# A nanobody against a Sulfobacillus response regulator domain

The site posed a problem of mixed chemistry. Leucines, a methionine and a tryptophan offered greasy surface to cover, but they lay beside a glutamine, serines and lysines, whose polar groups are costly to bury without partners. The target was a response regulatory domain-containing protein from Sulfobacillus thermosulfidooxidans.

Target sequence: MAIPGLVLIAEPQLMLHDLWASQLNALGLAWELVDPVKTLTNSQISEAQWLLLDASFGLEQVPAWLRAYPSLHVIVMSWDKEIQDFLPSHDRLSFLNKSSLKNRAALTQIFSHTTTSSL

Starting nanobody: EVQLLESGGGLVQPGGSLRLSCAASGRTISNYGLAWFRQAPGKERELVSEITPSGGTNYADSVKGRFTISRDNSKNTLYLQMNSLKPEDTAVYYCNAYNDLDDELSNYWGQGTLVTVSS

Folding the sequences together gives this model.
Amino acid sequence: MAIPGLVLIAEPQLMLHDLWASQLNALGLAWELVDPVKTLTNSQISEAQWLLLDASFGLEQVPAWLRAYPSLHVIVMSWDKEIQDFLPSHDRLSFLNKSSLKNRAALTQIFSHTTTSSL
Amino acid sequence: EVQLLESGGGLVQPGGSLRLSCAASGRTISNYGLAWFRQAPGKERELVSEITPSGGTNYADSVKGRFTISRDNSKNTLYLQMNSLKPEDTAVYYCNAYNDLDDELSNYWGQGTLVTVSS
Repeated sequence: MAIPGLVLIAEPQLMLHDLWASQLNALGLAWELVDPVKTLTNSQISEAQWLLLDASFGLEQVPAWLRAYPSLHVIVMSWDKEIQDFLPSHDRLSFLNKSSLKNRAALTQIFSHTTTSSL
Repeated sequence: EVQLLESGGGLVQPGGSLRLSCAASGRTISNYGLAWFRQAPGKERELVSEITPSGGTNYADSVKGRFTISRDNSKNTLYLQMNSLKPEDTAVYYCNAYNDLDDELSNYWGQGTLVTVSS
């Protein structure tokens, strides 16, 4: 297992914040909720290993973030699984269907993917 | 198995009011988190307001003080009272219901109702 890193969470539904916290705590990951309306700062992104980004905040900055921050992994999340079909292929870009948020195995797979490829 | 049907959209002048309704059928939604989302032309769908089963509420900054979310569990219905409407409120408004009682989150959307604010 890779050493746990910081996960930034951009989630617009407040009712899901406790569930995200519970799942990430169970995985041993540090996390910080961010306000996507106020935009992410360079210092926040530079400190993070993962960004959980709800697709409703727009995806236009994702390619630039992946280029600017080589250690960052972006996980685009949405209730609409068809969003996955519009994502570019990138080894540090993944998709999460929000209906699977309680599925611990799916979450483990996503966070383990990046550590496995490092080895 | 849960169907959501929005109504109450229409054309209104700036400063006007509308009340949106979302009637649920198939199941009682008293244990569901309920929300209104909206999608303006050329923009991503965004959270407008949410209400928990216990009655806690949250509002997007752009609508605070003007919009009021409420639920009537006896009628299996979600409401959004929209006052002091502005042209930037023009969007398709979607009803959303979710809960986390299953192994995966249950999540349902209505087809939307159009609100146009224009002189």

All structures and changes in binding described here were computed, and none was checked by experiment. Residues are numbered sequentially along each chain, without an antibody numbering scheme. Every replacement was in the binder, and each mutant was built on and compared with the baseline, the best design up to that point.

## CDR3 between target M15 and K102

The first mutant combined D100F and L105F. Binder D100 had packed against target K102 and shared a backbone hydrogen bond with it. L105 had touched target L19, W79, L101 and K102, with a backbone bond to S99. The pair was predicted to be harmless but no help, and was not kept. F100 reached target M15, L16 and L19, while F105 lay against W79, S99 and K102. Gains at one position may have been offset by losses at the other.

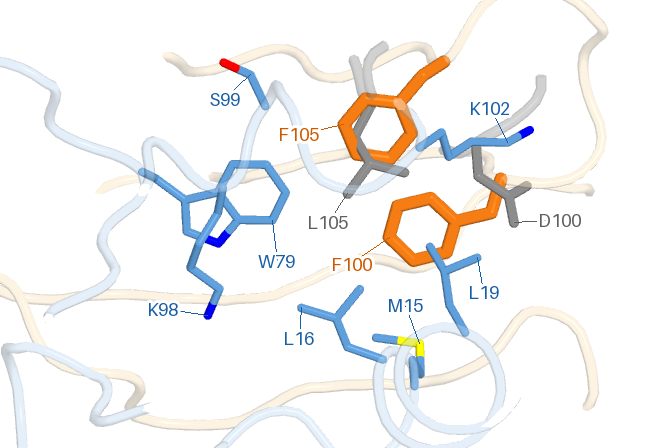
D100F and L105F near target M15, L16, L19, W79 and K102, with old side chains gray, new ones orange and target residues blue. Only one of the repeated predictions is pictured each time, with dashes for its possible hydrogen bonds; only those that persist from model to model count as bonds in the text.

Next came Y98L with L101T. Binder Y98 had rested on target M15 and L16, and binder L101 had only grazed target K102. This mutant ranked far higher and became the baseline. L98 retained both contacts and added target W79. T101 made a backbone hydrogen bond to target K102, and D100 traded its own for a salt bridge, though L105 lost its bond to target S99. Leucine may have fitted this hydrophobic patch better than a rigid ring, but neither replacement was tested alone.

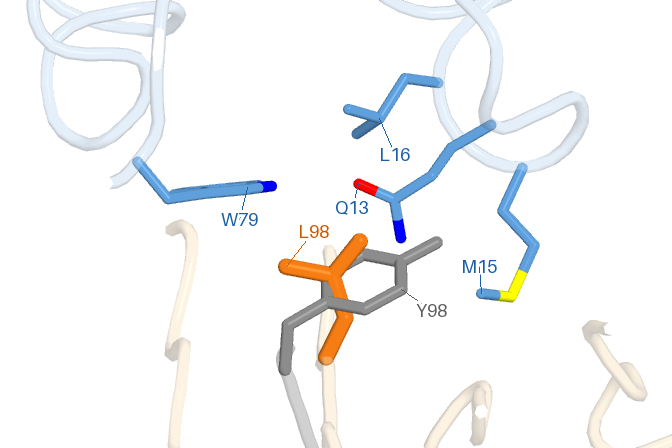
Y98L beside target Q13, M15, L16 and W79.

## The flanks at target L14 and W79

N58F and N107Y replaced two asparagines, which had leaned on target L14 and W79 respectively. The predicted effect was negative, and the baseline stayed. F58 still touched L14, and Y107 added target S99 to its W79 contact. The contacts did not explain the decline, although these flanks may have had little use for extra bulk.

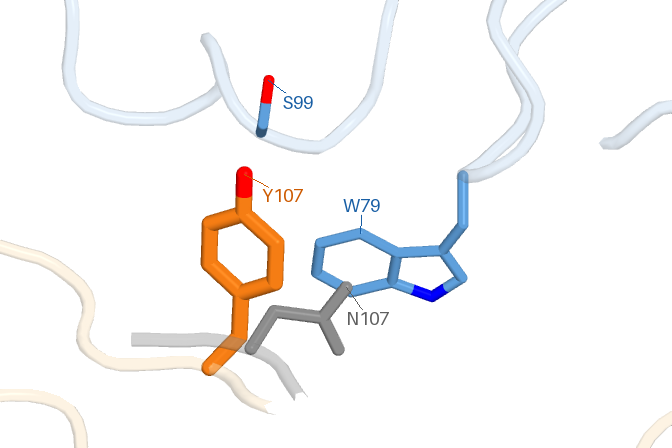
N107Y beside target W79 and S99.

L34P was paired with N58M. L34, in CDR1, had scarcely reached target M15, and N58 had sat against target L14. By the model, this mutant was far less likely to bind, and it was dropped. No reliable pose emerged, so its contacts could not be read. Proline lacks a backbone NH and may have disturbed the strand at position 34, but N58M could also have contributed.

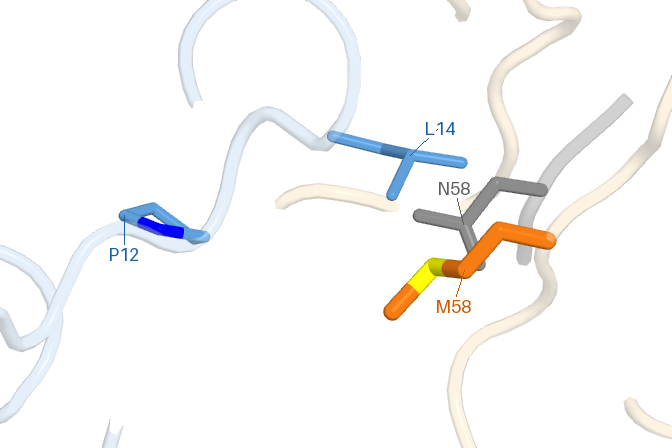
N58M with target P12 and L14.

## CDR1 and the middle of CDR3

L34Y and D100I changed the residue grazing target M15 and the aspartate that touched target L19 while salt-bridging K102. The pair was predicted to be helpful and was carried forward. Y34 made no steady target contact. I100 kept L19 without the salt bridge, and binder L105 shifted from target L19 to S99. A hydrocarbon plausibly suited the neighboring leucine better than a carboxylate, which pays to shed its water.

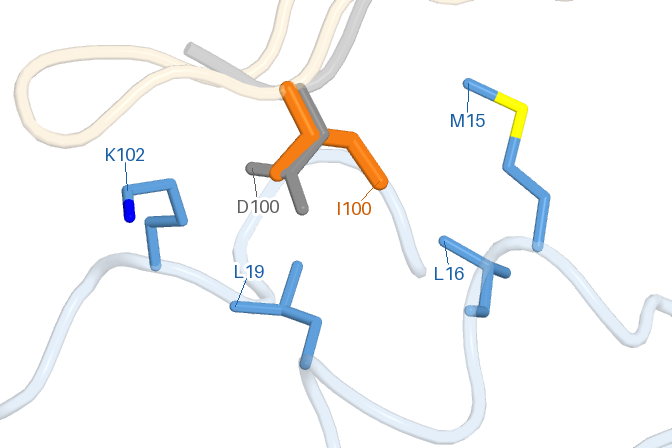
D100I among target M15, L16, L19 and K102.

I100G and T101P altered the isoleucine on target L19 and the threonine whose backbone bonded to target K102. The mutant ranked far lower and was set aside. P101 preserved the bond, but G100 lost L19 and only brushed target K102. Removing a hydrophobic side chain may have been costly, and a flexible glycine beside a rigid proline could have reshaped the loop.

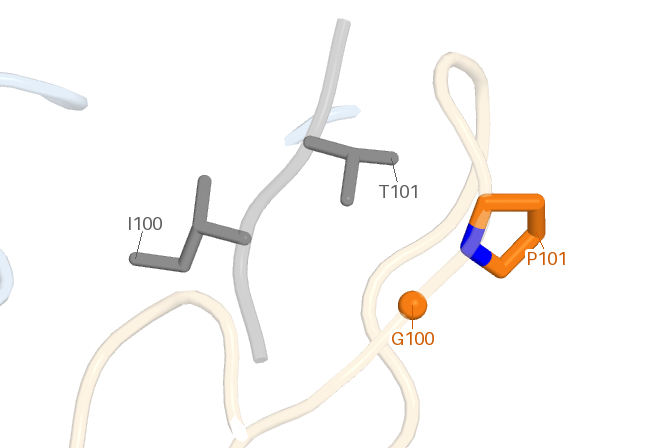
I100G and T101P, with the old binder laid onto the new pose and no target residue close enough to draw.

T101A and L105P involved the same threonine and the leucine lying against target W79, S99 and K102. They were predicted to be harmful and were not retained. P105 kept those partners, while A101 lost its backbone bond to target K102 and I100 gained one. Farther away, binder E44, L47 and N58 lost contact with target A55, Q13 and L14 respectively, suggesting that an altered loop had shifted the whole nanobody.

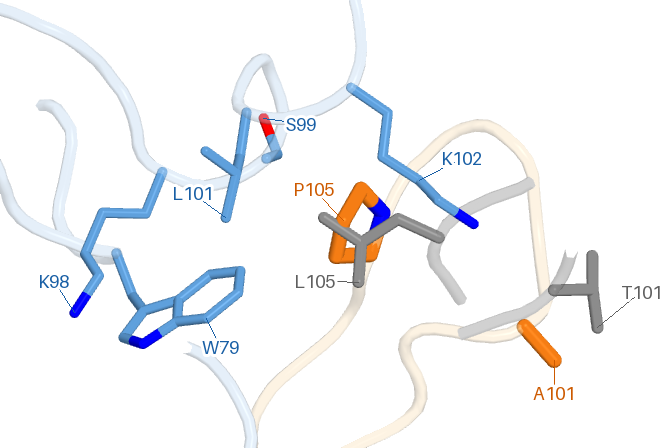
L105P and T101A near target W79, K98, S99, L101 and K102.

## CDR2 and its surroundings

G56T in CDR2 and S106L in CDR3 replaced residues with no steady hold on the target. The resulting design was more likely to bind, by the model, and became the baseline. Neither new side chain made a steady contact either, so the interface offered no explanation. An effect on the nanobody's own loop conformations was possible.

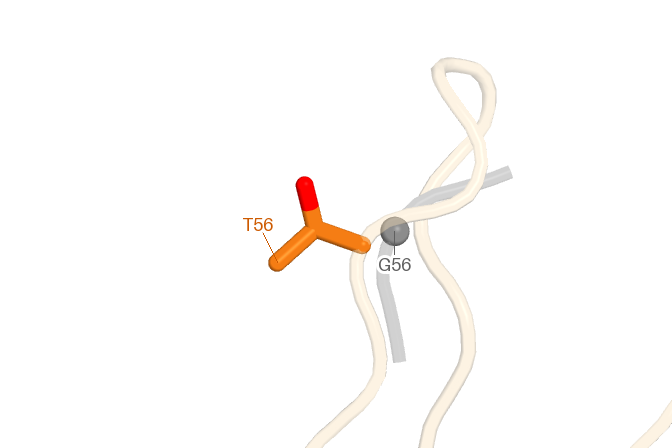
G56T, with no target residue close enough to draw.

Y34L restored the original leucine at a position without steady target contact, and T52L replaced a threonine resting on target M15. The ranking was about the same, so the baseline stood. L34 stayed clear of the target, L52 touched both L14 and M15, and binder F37 lost target W79. The tolerated reversion hinted that D100I had mattered more than L34Y earlier, though T52L clouded the comparison.

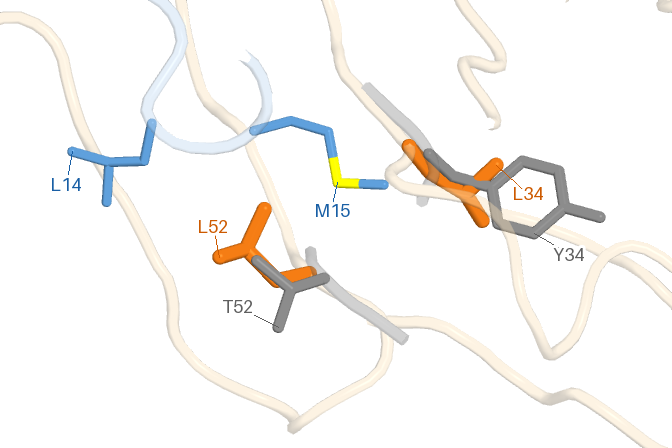
T52L and Y34L near target L14 and M15.

P53N was combined with L105F. P53 had touched target M15, and L105 had touched target W79, S99 and K102. The predicted effect was neutral, and neither was kept. N53 had no steady contact, whereas F105 additionally reached target L16, L19 and L101. The broader coverage either added little or was cancelled by the loss at position 53.

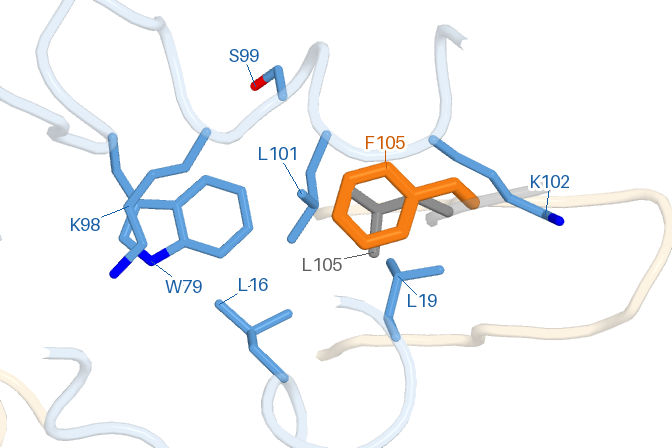
L105F among target L16, L19, W79, S99, L101 and K102.

Y34L was then tried with T56I, both at positions lacking steady target contact. These were predicted to be harmless, leaving the baseline in place. Neither new residue engaged the target, and binder P53 and L98 lost target M15. Again, tyrosine appeared dispensable at 34, and position 56 seemed not to need a hydroxyl.

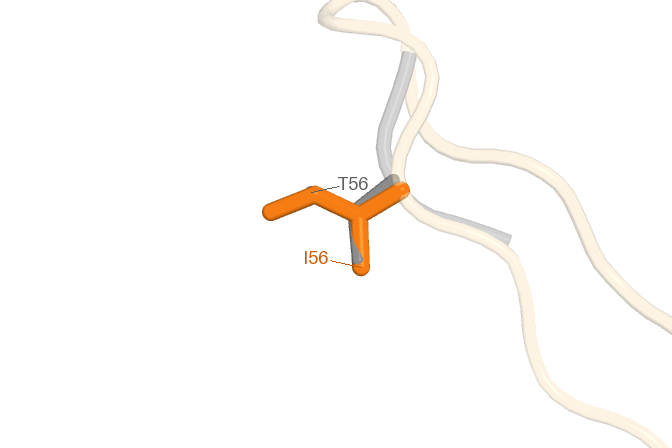
T56I, with no target residue near enough to be shown.

## CDR3 from target Q13 to K102

L98F and I100M replaced the leucine on target M15, L16 and W79 and the isoleucine on target L19. The predicted effect was strongly negative, and the mutant was discarded. F98 touched the same residues, but M100 left L19 and made a backbone bond to target K102. Binder N96 lost its hydrogen bond to target Q13, and P53 and D61 lost target M15 and V37. As with the original tyrosine, a ring at 98 may have fitted poorly, though the lost L19 contact was another candidate.

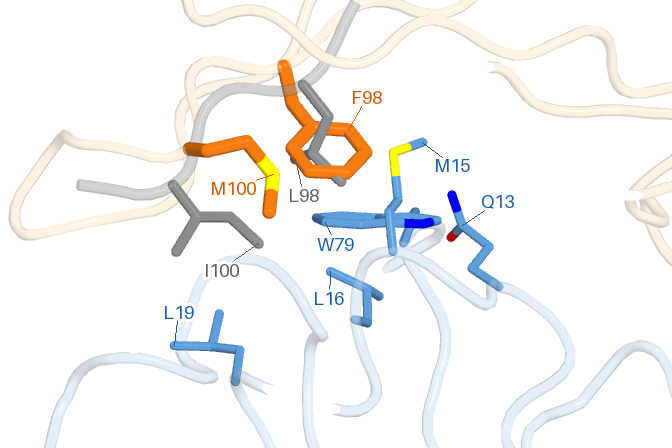
L98F and I100M beside target Q13, M15, L16, L19 and W79.

D102N and N107V changed a residue with a backbone bond to target K102 and one lying on target W79. The mutant ranked level with the baseline and was not adopted. Both interactions survived. This suggested that the bond did not depend on a negative charge at 102, and that a compact side chain at 107 could be polar or nonpolar.

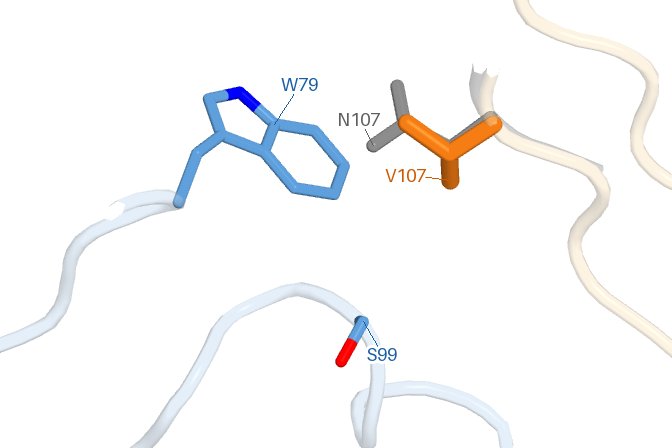
N107V beside target W79 and S99.

L98M and I100L were conservative replacements at the positions covering target M15, L16 and W79, and target L19. By the model, binding became less likely, so the baseline was retained. M98 kept its partners, but L100 moved from L19 to target M15 and took over the backbone bond to K102 from T101. Binder N96 lost target Q13, and P53 lost M15. Isoleucine's branch near the backbone may have helped direct position 100 toward L19.

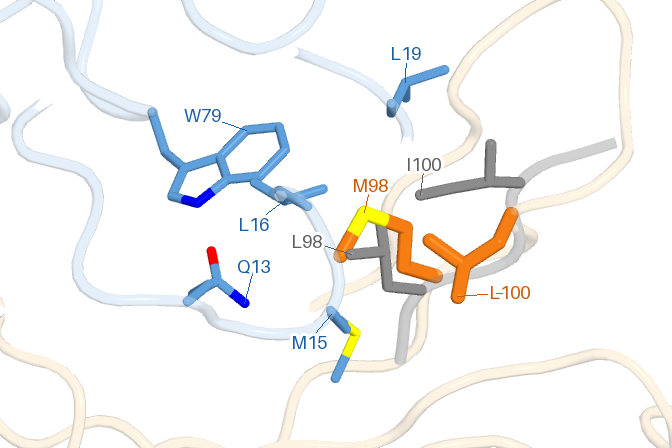
L98M and I100L near target Q13, M15, L16, L19 and W79.

N96D and L98A altered the asparagine hydrogen-bonded to target Q13 and the leucine spanning target M15, L16 and W79. This mutant ranked lower and was not kept. D96 only skimmed Q13 and M15, A98 hardly reached M15, and binder F37, P53 and D61 also lost contacts. A charge without a good partner at 96 may have been costly, perhaps together with the space left by alanine.

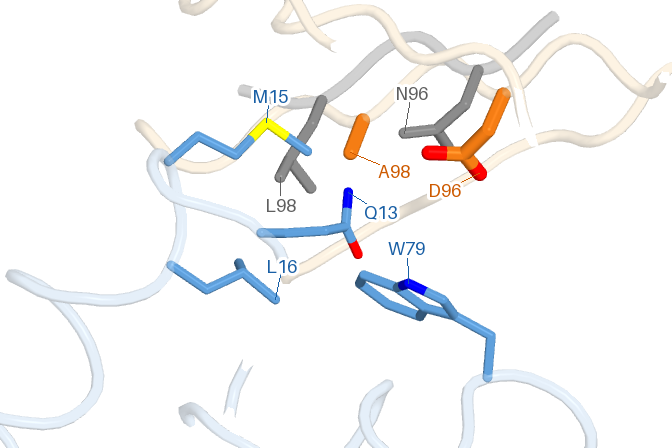
N96D and L98A near target Q13, M15, L16 and W79.

T101W and D103Y replaced the threonine bonded through its backbone to target K102 and an aspartate that just grazed that lysine. The prediction was essentially unchanged, as was the baseline. W101 rested on target M15, Y103 remained peripheral, and I100 picked up the backbone bond. Binder N96 and P53 lost target Q13 and M15. The loop seemed able to hold the lysine through alternative backbone positions.

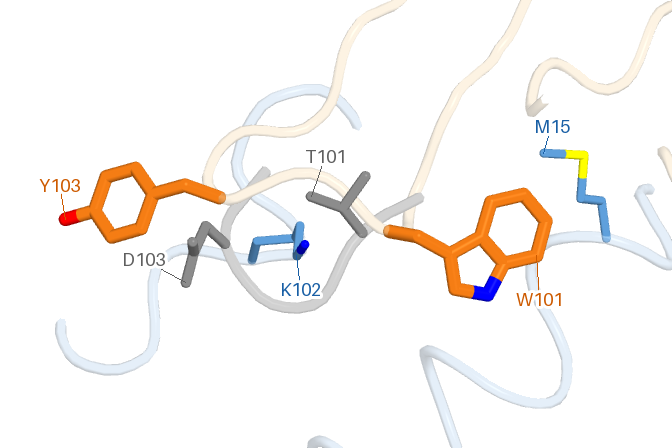
T101W and D103Y near target M15 and K102.

L98S and D103E changed the leucine on target M15, L16 and W79 and the aspartate at the edge of target K102. The pair was predicted to be harmless, without displacing the baseline. S98 touched only M15, and E103 remained marginal. Binder L105 gained target L16 while losing K102, and N96 lost target Q13. L105 may have compensated for the smaller serine. The result suggested that avoiding a ring at 98 mattered more than filling the patch from that position.

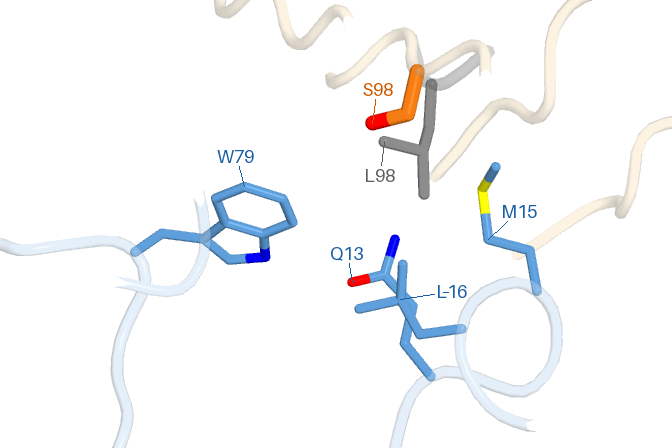
L98S beside target Q13, M15, L16 and W79.

## What the target wants from a binder

The best design carried L34Y, G56T, Y98L, D100I, L101T and S106L. It ranked far higher than the start, with a confidently predicted interface.

Final nanobody: EVQLLESGGGLVQPGGSLRLSCAASGRTISNYGYAWFRQAPGKERELVSEITPSGTTNYADSVKGRFTISRDNSKNTLYLQMNSLKPEDTAVYYCNALNITDDELLNYWGQGTLVTVSS

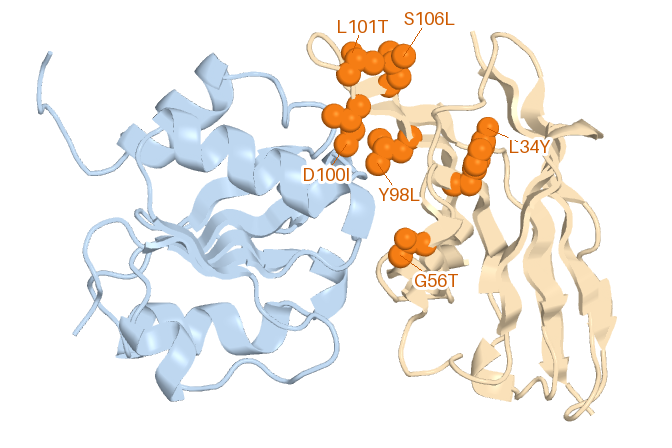
The whole final complex, with the target pale blue, the binder pale orange and side chains differing from the start as orange spheres.

The predictions favored aliphatic CDR3 side chains against the target's hydrophobic surface: L98 on M15, L16 and W79, and I100 on L19. Leucine or phenylalanine at 105 covered target W79, S99 and K102, and binder F37, W109 and a compact residue at 107 also lay against W79. Because replacements came in pairs, these preferences remained inferences, and serine was also tolerated at 98.

Polar recognition relied largely on backbone. Binder E50 bonded to the main chain of target L14 and M15, and N58 to that of P12. Binder positions 101 and 102 held target K102 through backbone bonds, with no apparent need for a salt bridge. Binder N96 bonded to target Q13, although some mutants lost this bond without penalty.

The predictions argued against aromatic rings at 98, glycine, methionine or leucine at 100, aspartate at 96, and proline at 34, 101 or 105. Replacing N58 with a large hydrophobic residue, or N107 with tyrosine, also appeared only in lower-ranked mutants. Simply touching more of the target did not reliably improve predicted binding.